# Reading a minibinder's interface with lumazine synthase

Our target was 6,7-dimethyl-8-ribityllumazine synthase from the Patescibacteria group, an enzyme of riboflavin biosynthesis.

The target sequence, possibly one domain of the protein, was: MDHNTYLKLDGRGMRIAVVRARFNEEITKGLLDGALEVLRDAGIFDIEIVEVPGSFEIPIAAETLARRGGLDAVVCLGAVIKGATPHFHYISSSCSRGLTDVAVRHGLPISFGVITAENSTQARERSGSGEMNRGREAAAAALEMAAKVREIRGT

We started from this 64-residue minibinder: SILDEFQGELFILYKKYKEAKKEGLDPEKAKIFDETIDIVSFNFHKLSNKEMREYIKILEELLQ

The site on the target ran from a helix bearing Leu36, Glu37, Arg40 and Asp41, through a loop containing Phe45, Asp46 and Ile47, to Ile49 on a strand, with Arg12 and Arg15 nearby. Two binder helices faced this mixture of charged and hydrophobic side chains.

At each step, a script made one substitution in the best design so far. All the structures and binding outcomes here were computed, and none was measured.

## Step 1: Phe44 to Asn

With Phe44 to Asn, on the binder's second helix, affinity was estimated to be far lower than that of the starting design. The phenylalanine had rested against target Asp46. Asparagine formed a hydrogen bond to that residue, but binder His45 lost both its own hydrogen bond and its packing there. The ring may have helped hold this corner together, so that one new polar contact was a poor trade. Phe44 stayed.

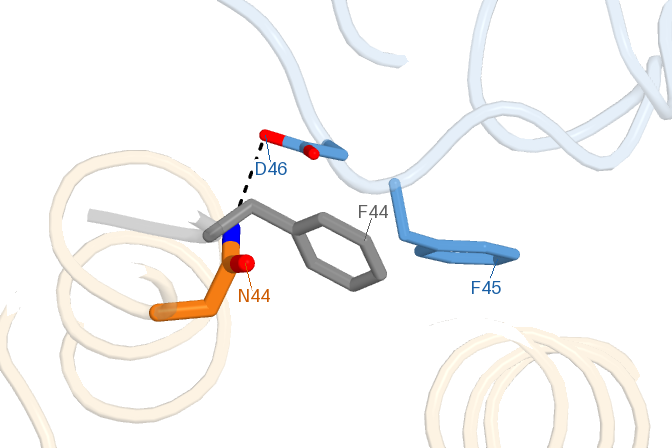
Binder Phe44 to Asn is shown beside target Phe45 and Asp46, with the old side chain gray, the new one orange and target residues blue. The close-ups each come from a single predicted structure, whose polar contacts are dashed; a bond that most other predictions lack is treated as absent in the text.

## Step 2: Asp38 to Leu

The binder with Asp38 to Leu was predicted to underperform the starting design. This second-helix aspartate had formed a salt bridge with target Arg40, whereas leucine only grazed Arg40 and Leu36. Binder Ile37 and Ser41 also lost contacts with that arginine, and binder Lys18 lost its salt bridge to target Glu37. The negative charge probably helped position Arg40 for its other partners.

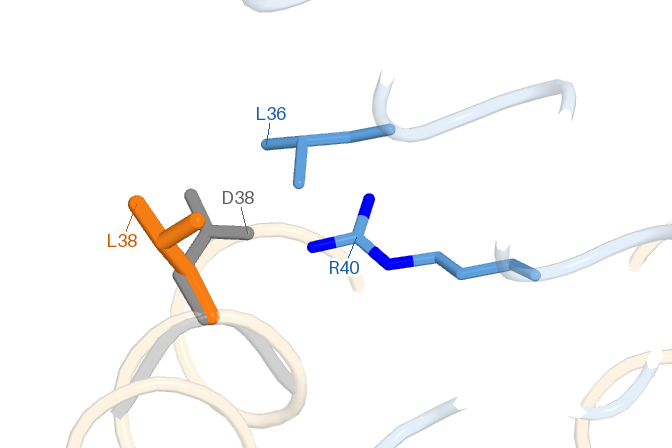
Binder Asp38 to Leu is shown with target Leu36 and Arg40.

## Step 3: Ile37 to Val

With Ile37 to Val in place, modelled binding was weaker than for the starting design. Both side chains reached from the second helix to target Arg40 and Phe45, so the contacts alone did not explain the loss. Valine, one carbon smaller, may have filled the space less snugly.

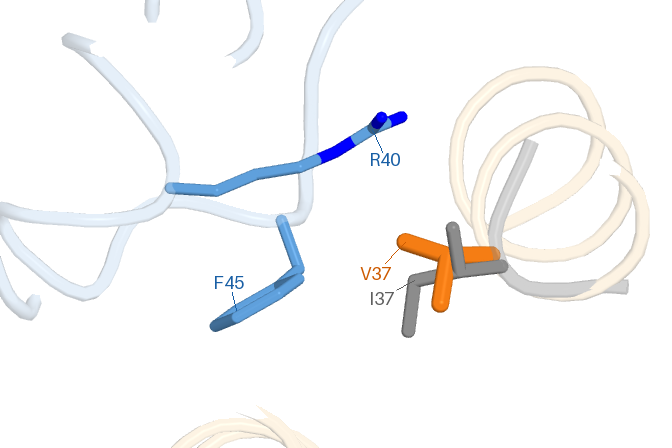
Binder Ile37 to Val appears beside target Arg40 and Phe45.

## Step 4: Tyr14 to Glu

For Tyr14 to Glu, on the binder's first helix, predicted binding was far lower. Tyrosine had lain against target Arg40, Asp41 and Phe45, and the variant could not be placed reliably on the target. Removing a broad ring while bringing negative charge toward Asp41 was a plausible cause.

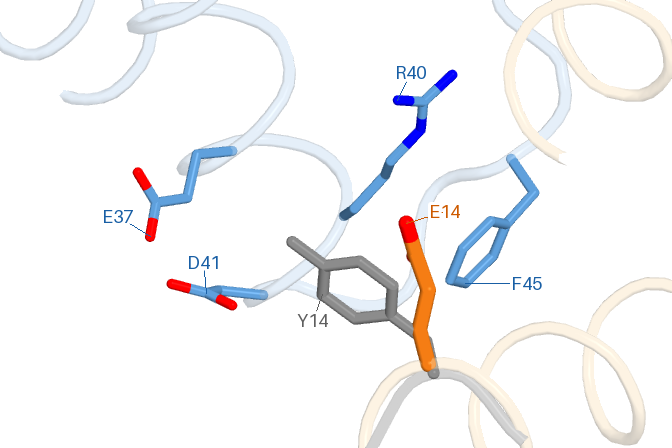
Binder Tyr14 to Glu is overlaid on the earlier design's pose, near target Glu37, Arg40, Asp41 and Phe45.

## Step 5: Tyr14 to Trp

The Tyr14 to Trp variant's affinity was estimated to be higher than that of the starting design. Tryptophan kept the packing against target Arg40 and Phe45, reached Glu37 and formed a hydrogen bond to Asp41. Binder Lys18 also settled against that aspartate. The indole's larger face and its NH donor seemed well suited to a patch that was partly hydrophobic and partly acidic. This became the best design so far, and Trp14 was carried forward.

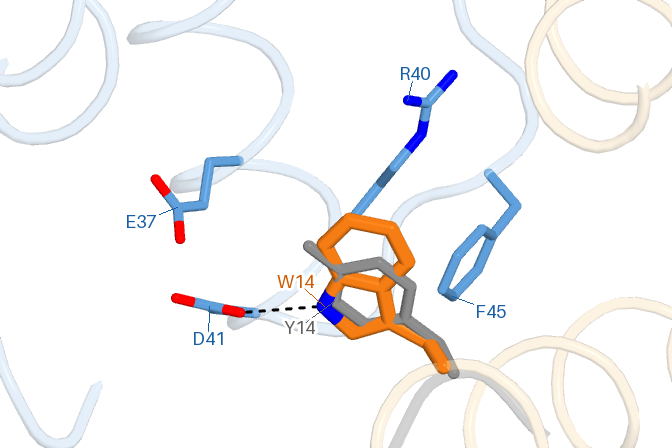
Binder Tyr14 to Trp is shown among target Glu37, Arg40, Asp41 and Phe45.

## Step 6: Trp14 to Arg

The binder with Trp14 to Arg was predicted to fall far short of the best design so far. A positive charge might seem a natural partner for target Glu37 and Asp41, but no trustworthy bound arrangement emerged. Both charges had now fared badly here, suggesting that the position depended on an aromatic face against target Arg40 and Phe45.

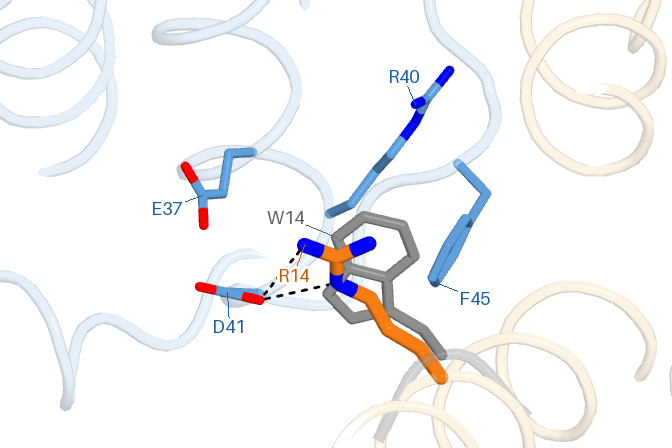
Binder Trp14 to Arg appears with target Glu37, Arg40, Asp41 and Phe45.

## Step 7: Phe11 to Gln

With Phe11 to Gln in place, computed binding was about the same as for the best design so far. The first-helix ring had touched target Arg12, Gly43 and Phe45. Glutamine kept only the Phe45 contact, and binder Gln7 lost its hydrogen bond to the backbone of target Asp46. The missing contacts apparently contributed little. With no gain, the substitution was set aside.

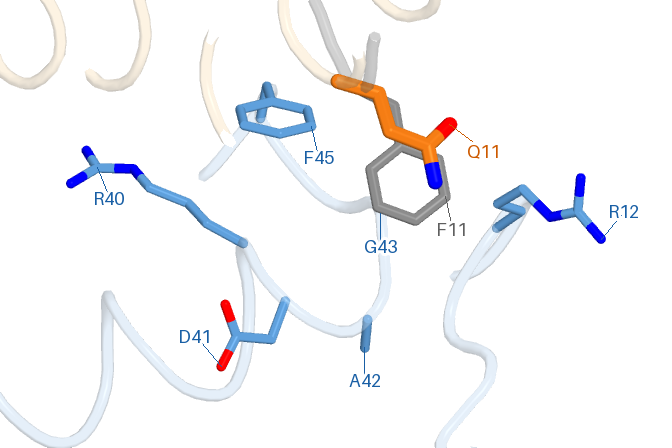
Binder Phe11 to Gln is shown near target Arg12, Gly43 and Phe45.

## Step 8: Lys18 to Met

For Lys18 to Met, predicted binding was lower. From the first helix, lysine had made salt bridges to target Glu37 and Asp41, while methionine merely leaned on Glu37. Because the two side chains are similar in length, the missing charge was the likely cause.

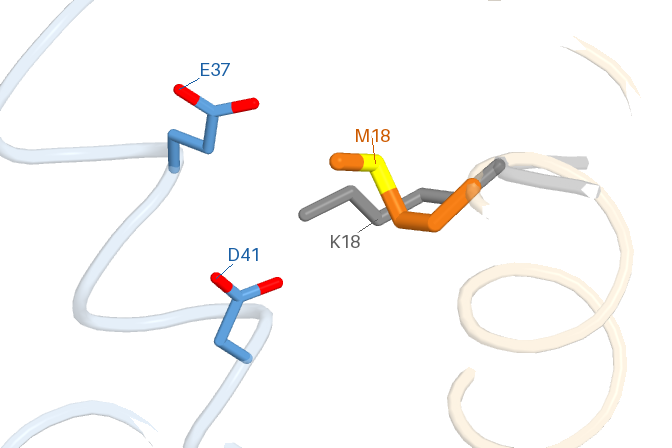
Binder Lys18 to Met appears beside target Glu37 and Asp41.

## Step 9: Lys18 to Arg

The Lys18 to Arg variant's affinity was estimated to be close to that of the best design so far. Arginine preserved the salt bridges to target Glu37 and Asp41, with its packing shifted to Glu37. Either positive side chain seemed able to serve this acidic pair, and lysine remained.

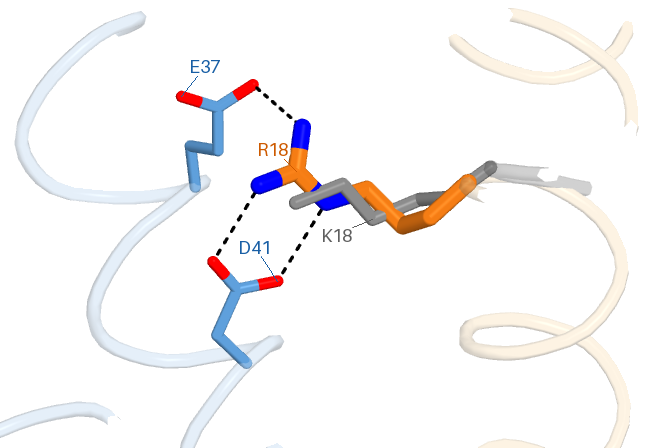
Binder Lys18 to Arg is shown with target Glu37 and Asp41.

## Step 10: Ser41 to Asn

The binder with Ser41 to Asn was predicted to underperform the best design so far. This second-helix serine had formed hydrogen bonds with target Arg40 and the backbone of Phe45, and its own backbone had bonded to that of target Ile47. Asparagine kept the first two but lost the link to Ile47, and binder Phe42 came away from target Leu36. Although binder Phe44 gained contact with target Phe45, the larger residue probably disturbed a close fit against the loop.

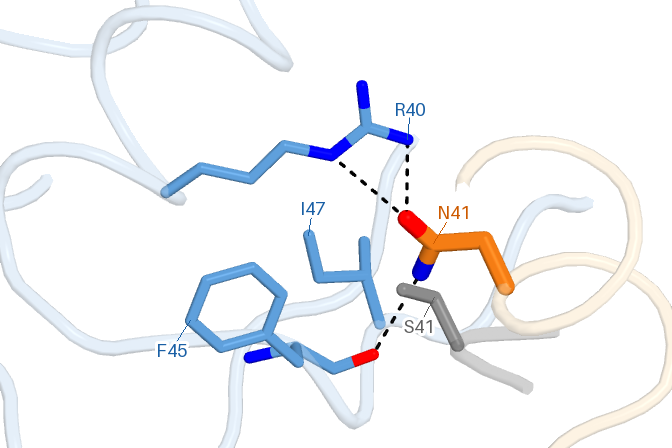
Binder Ser41 to Asn appears among target Arg40, Phe45 and Ile47.

## Step 11: Lys18 to Glu

With Lys18 to Glu in place, modelled binding was much weaker than for the best design so far. The variant's placement was too uncertain to read contacts from. Still, an acid had replaced the partner of target Glu37 and Asp41, and repulsion would explain why reversing the charge cost more than removing it.

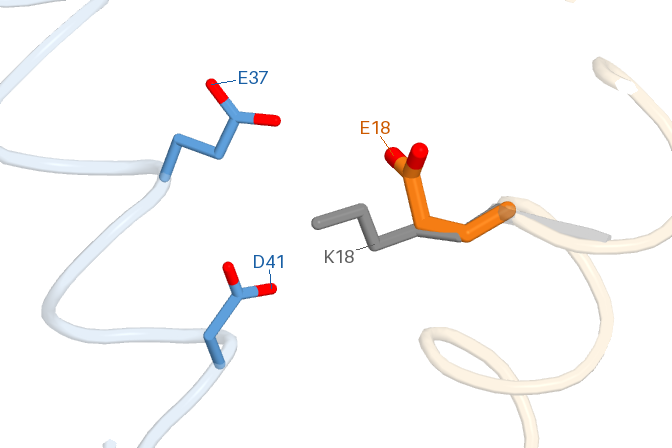
Binder Lys18 to Glu is overlaid on the earlier design's pose, beside target Glu37 and Asp41.

## Step 12: Phe42 to Tyr

For Phe42 to Tyr, on the second helix, computed binding was lower. Phenylalanine had sat against target Leu36 and Ile49. Tyrosine kept Ile49, exchanged Leu36 for Leu32 and made a hydrogen bond to target Glu51. Binder Phe44 gained contact with target Phe45, but binder Ser41 lost its bond to that residue's backbone. Accommodating the hydroxyl may have cost more than its new bond returned.

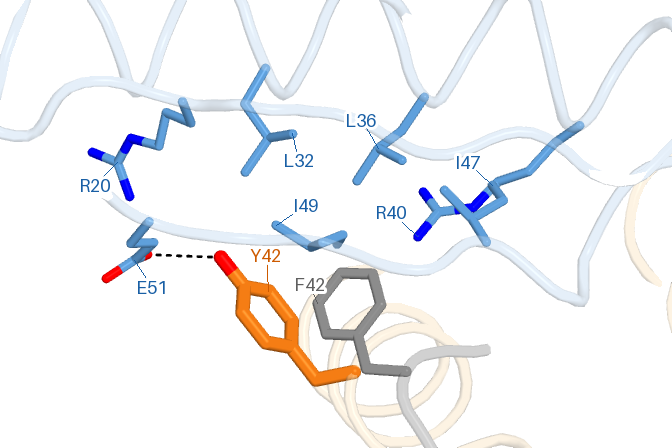
Binder Phe42 to Tyr is shown near target Leu32, Leu36, Ile49 and Glu51.

## Step 13: Leu10 to Phe

The Leu10 to Phe variant's affinity was estimated to be similar to that of the best design so far. Either first-helix residue lay against target Phe45, which binder Phe44 now touched as well. Leucine apparently supplied enough hydrophobic surface already, and it was retained.

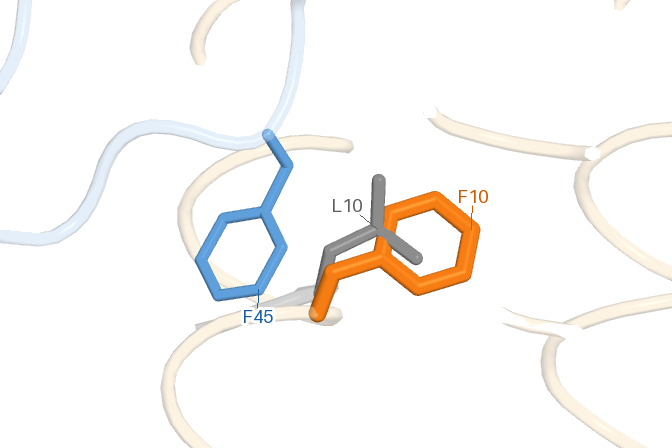
Binder Leu10 to Phe appears beside target Phe45.

## Step 14: Asp38 to Tyr

The binder with Asp38 to Tyr was predicted to trail the best design so far by a wide margin. The salt bridge to target Arg40 disappeared, and tyrosine lay against target Leu36, which binder Phe42 no longer touched. As with leucine, losing the charge probably hurt, and the bulky ring may also have displaced its neighbor.

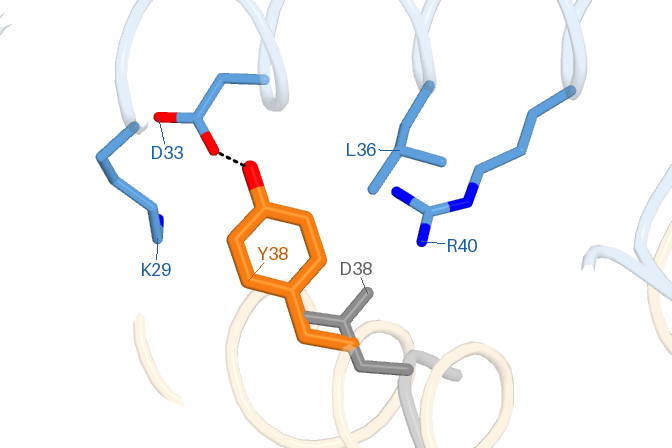
Binder Asp38 to Tyr is shown with target Lys29, Asp33, Leu36 and Arg40.

## Step 15: Phe44 to Tyr

With Phe44 to Tyr in place, expected binding was about the same as for the best design so far. The ring still rested on target Asp46. Elsewhere, binder Gln7 gained packing against target Phe45, and binder Lys18 lost its packing against target Asp41. Set beside the asparagine result, this suggested that the ring mattered and a hydroxyl was simply tolerated. Phenylalanine stayed.

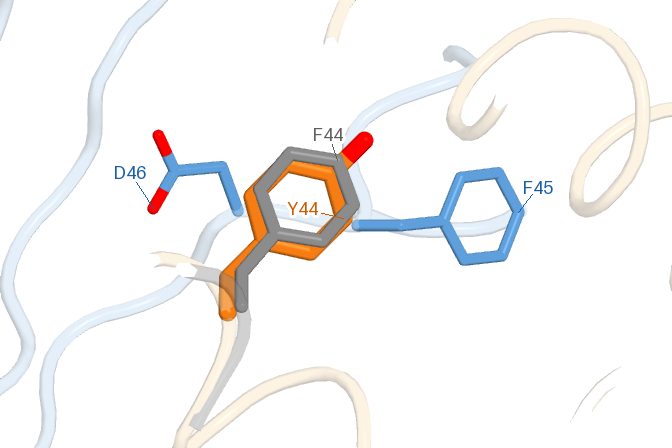
Binder Phe44 to Tyr appears with target Phe45 and Asp46.

## Step 16: Phe42 to Val

For Phe42 to Val, predicted binding was lower. Where the ring had spanned target Leu36 and Ile49, valine made no lasting contact with the target. Packing by binder Gln7 and Lys18 shifted as in the previous step. Being hydrophobic seemed insufficient without the reach of the ring.

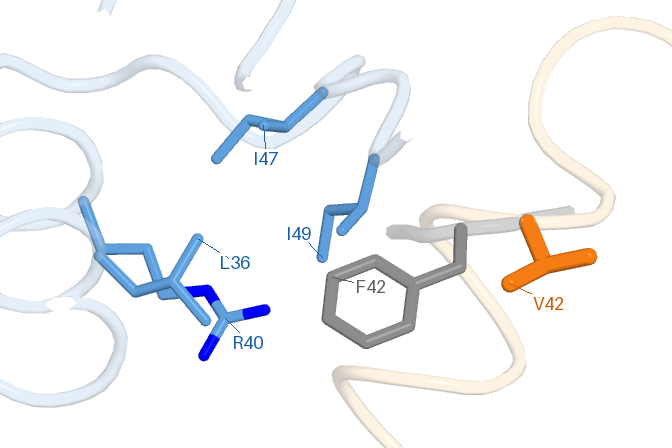
Binder Phe42 to Val is shown near target Leu36, Arg40, Ile47 and Ile49.

## Step 17: Phe11 to Ala

The Phe11 to Ala variant's affinity was estimated to be close to that of the best design so far. Alanine still touched target Phe45 but gave up Arg12 and Gly43. As glutamine had suggested, the large ring appeared dispensable despite its contacts. Alanine offered no advantage and was not kept.

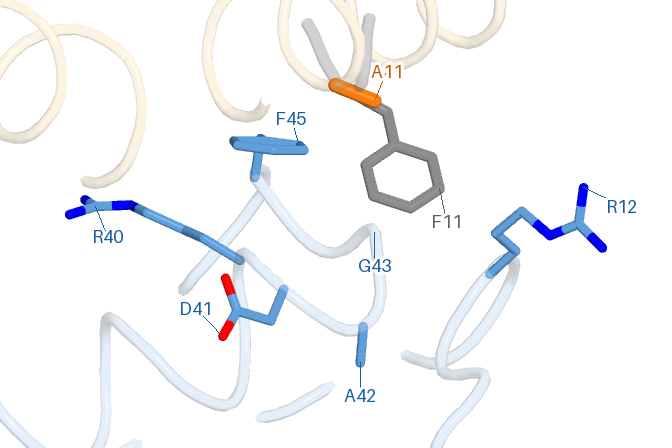
Binder Phe11 to Ala appears near target Arg12, Gly43 and Phe45.

## Step 18: Phe42 to Ala

The binder with Phe42 to Ala was predicted to underperform the best design so far. Like valine, alanine lost hold of target Leu36 and Ile49, and binder Lys18 again lost packing against target Asp41. Binder Gln7 and Phe44 gained packing against target Phe45, and binder Phe11 against target Ala42, but these additions apparently could not make up for the uncovered hydrophobic patch.

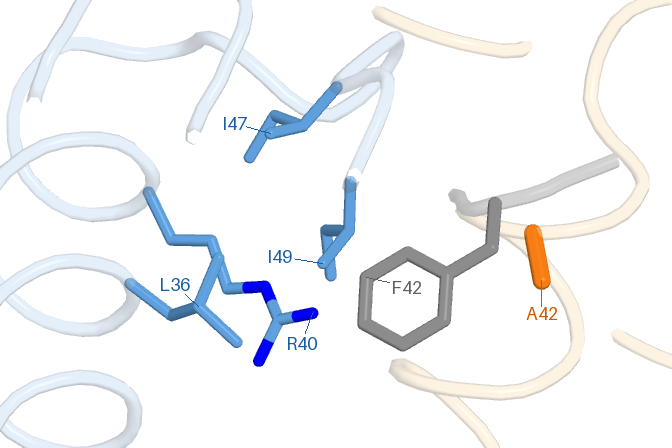
Binder Phe42 to Ala is shown with target Leu36, Arg40, Ile47 and Ile49.

## Step 19: Phe11 to Glu

With Phe11 to Glu in place, modelled binding was stronger than for the best design so far. Glutamate kept contact with target Phe45 and formed a salt bridge with target Arg12, while binder Ser41 gained packing against target Ile47. The improvement came even though binder Lys15 now lay near the like-charged Arg12 and binder Gln7 lost its bond to the backbone of target Asp46. Since neutral glutamine had changed little, the charge was the likeliest source of the gain. Glu11 was kept.

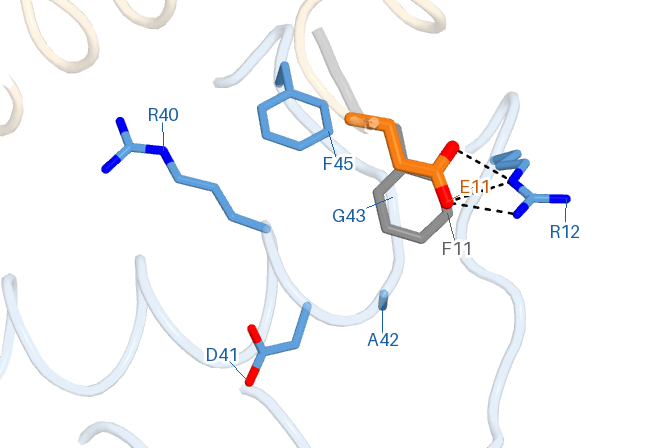
Binder Phe11 to Glu appears beside target Arg12, Gly43 and Phe45.

## What this target wanted from a binder

The best design overall carried Tyr14 to Trp and Phe11 to Glu. It was predicted to bind better than the starting design, with a confidently modelled interface.

Its sequence was: SILDEFQGELEILWKKYKEAKKEGLDPEKAKIFDETIDIVSFNFHKLSNKEMREYIKILEELLQ

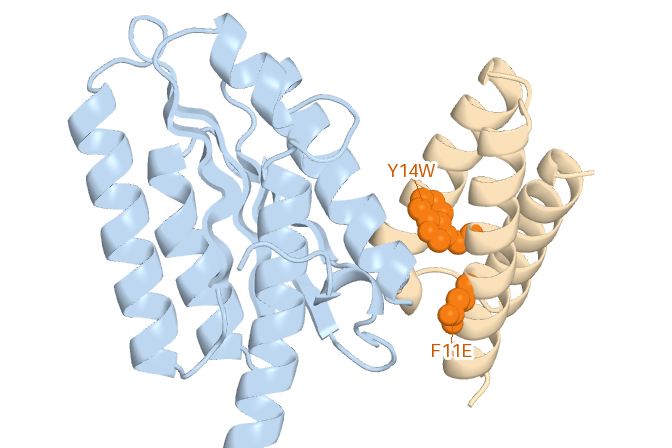
The whole final complex is shown with the target pale blue, the binder pale orange and the changed side chains, Glu11 and Trp14, as orange spheres.

On the binder's first helix, the predictions favored an aromatic residue at position 14, with tryptophan ahead of tyrosine. They also favored complementary charges on either side: glutamate at 11 for target Arg12, and lysine or arginine at 18 for target Glu37 and Asp41. Position 10 accepted leucine or phenylalanine against target Phe45.

On the second helix, they favored isoleucine at 37 and aspartate at 38 around target Arg40, and a small serine at 41 against the target's loop. Position 42 did best with phenylalanine, reaching target Leu36 and Ile49, while position 44 took phenylalanine or tyrosine beside target Asp46.

The changes to avoid most, by these predictions, were a charged residue at binder position 14, an acid at 18, tyrosine in place of the acid at 38, and a small polar residue in place of the ring at 44. Removing the charge at 18 or 38, shrinking 37 or 42, enlarging 41 or adding a hydroxyl at 42 also lowered predicted binding.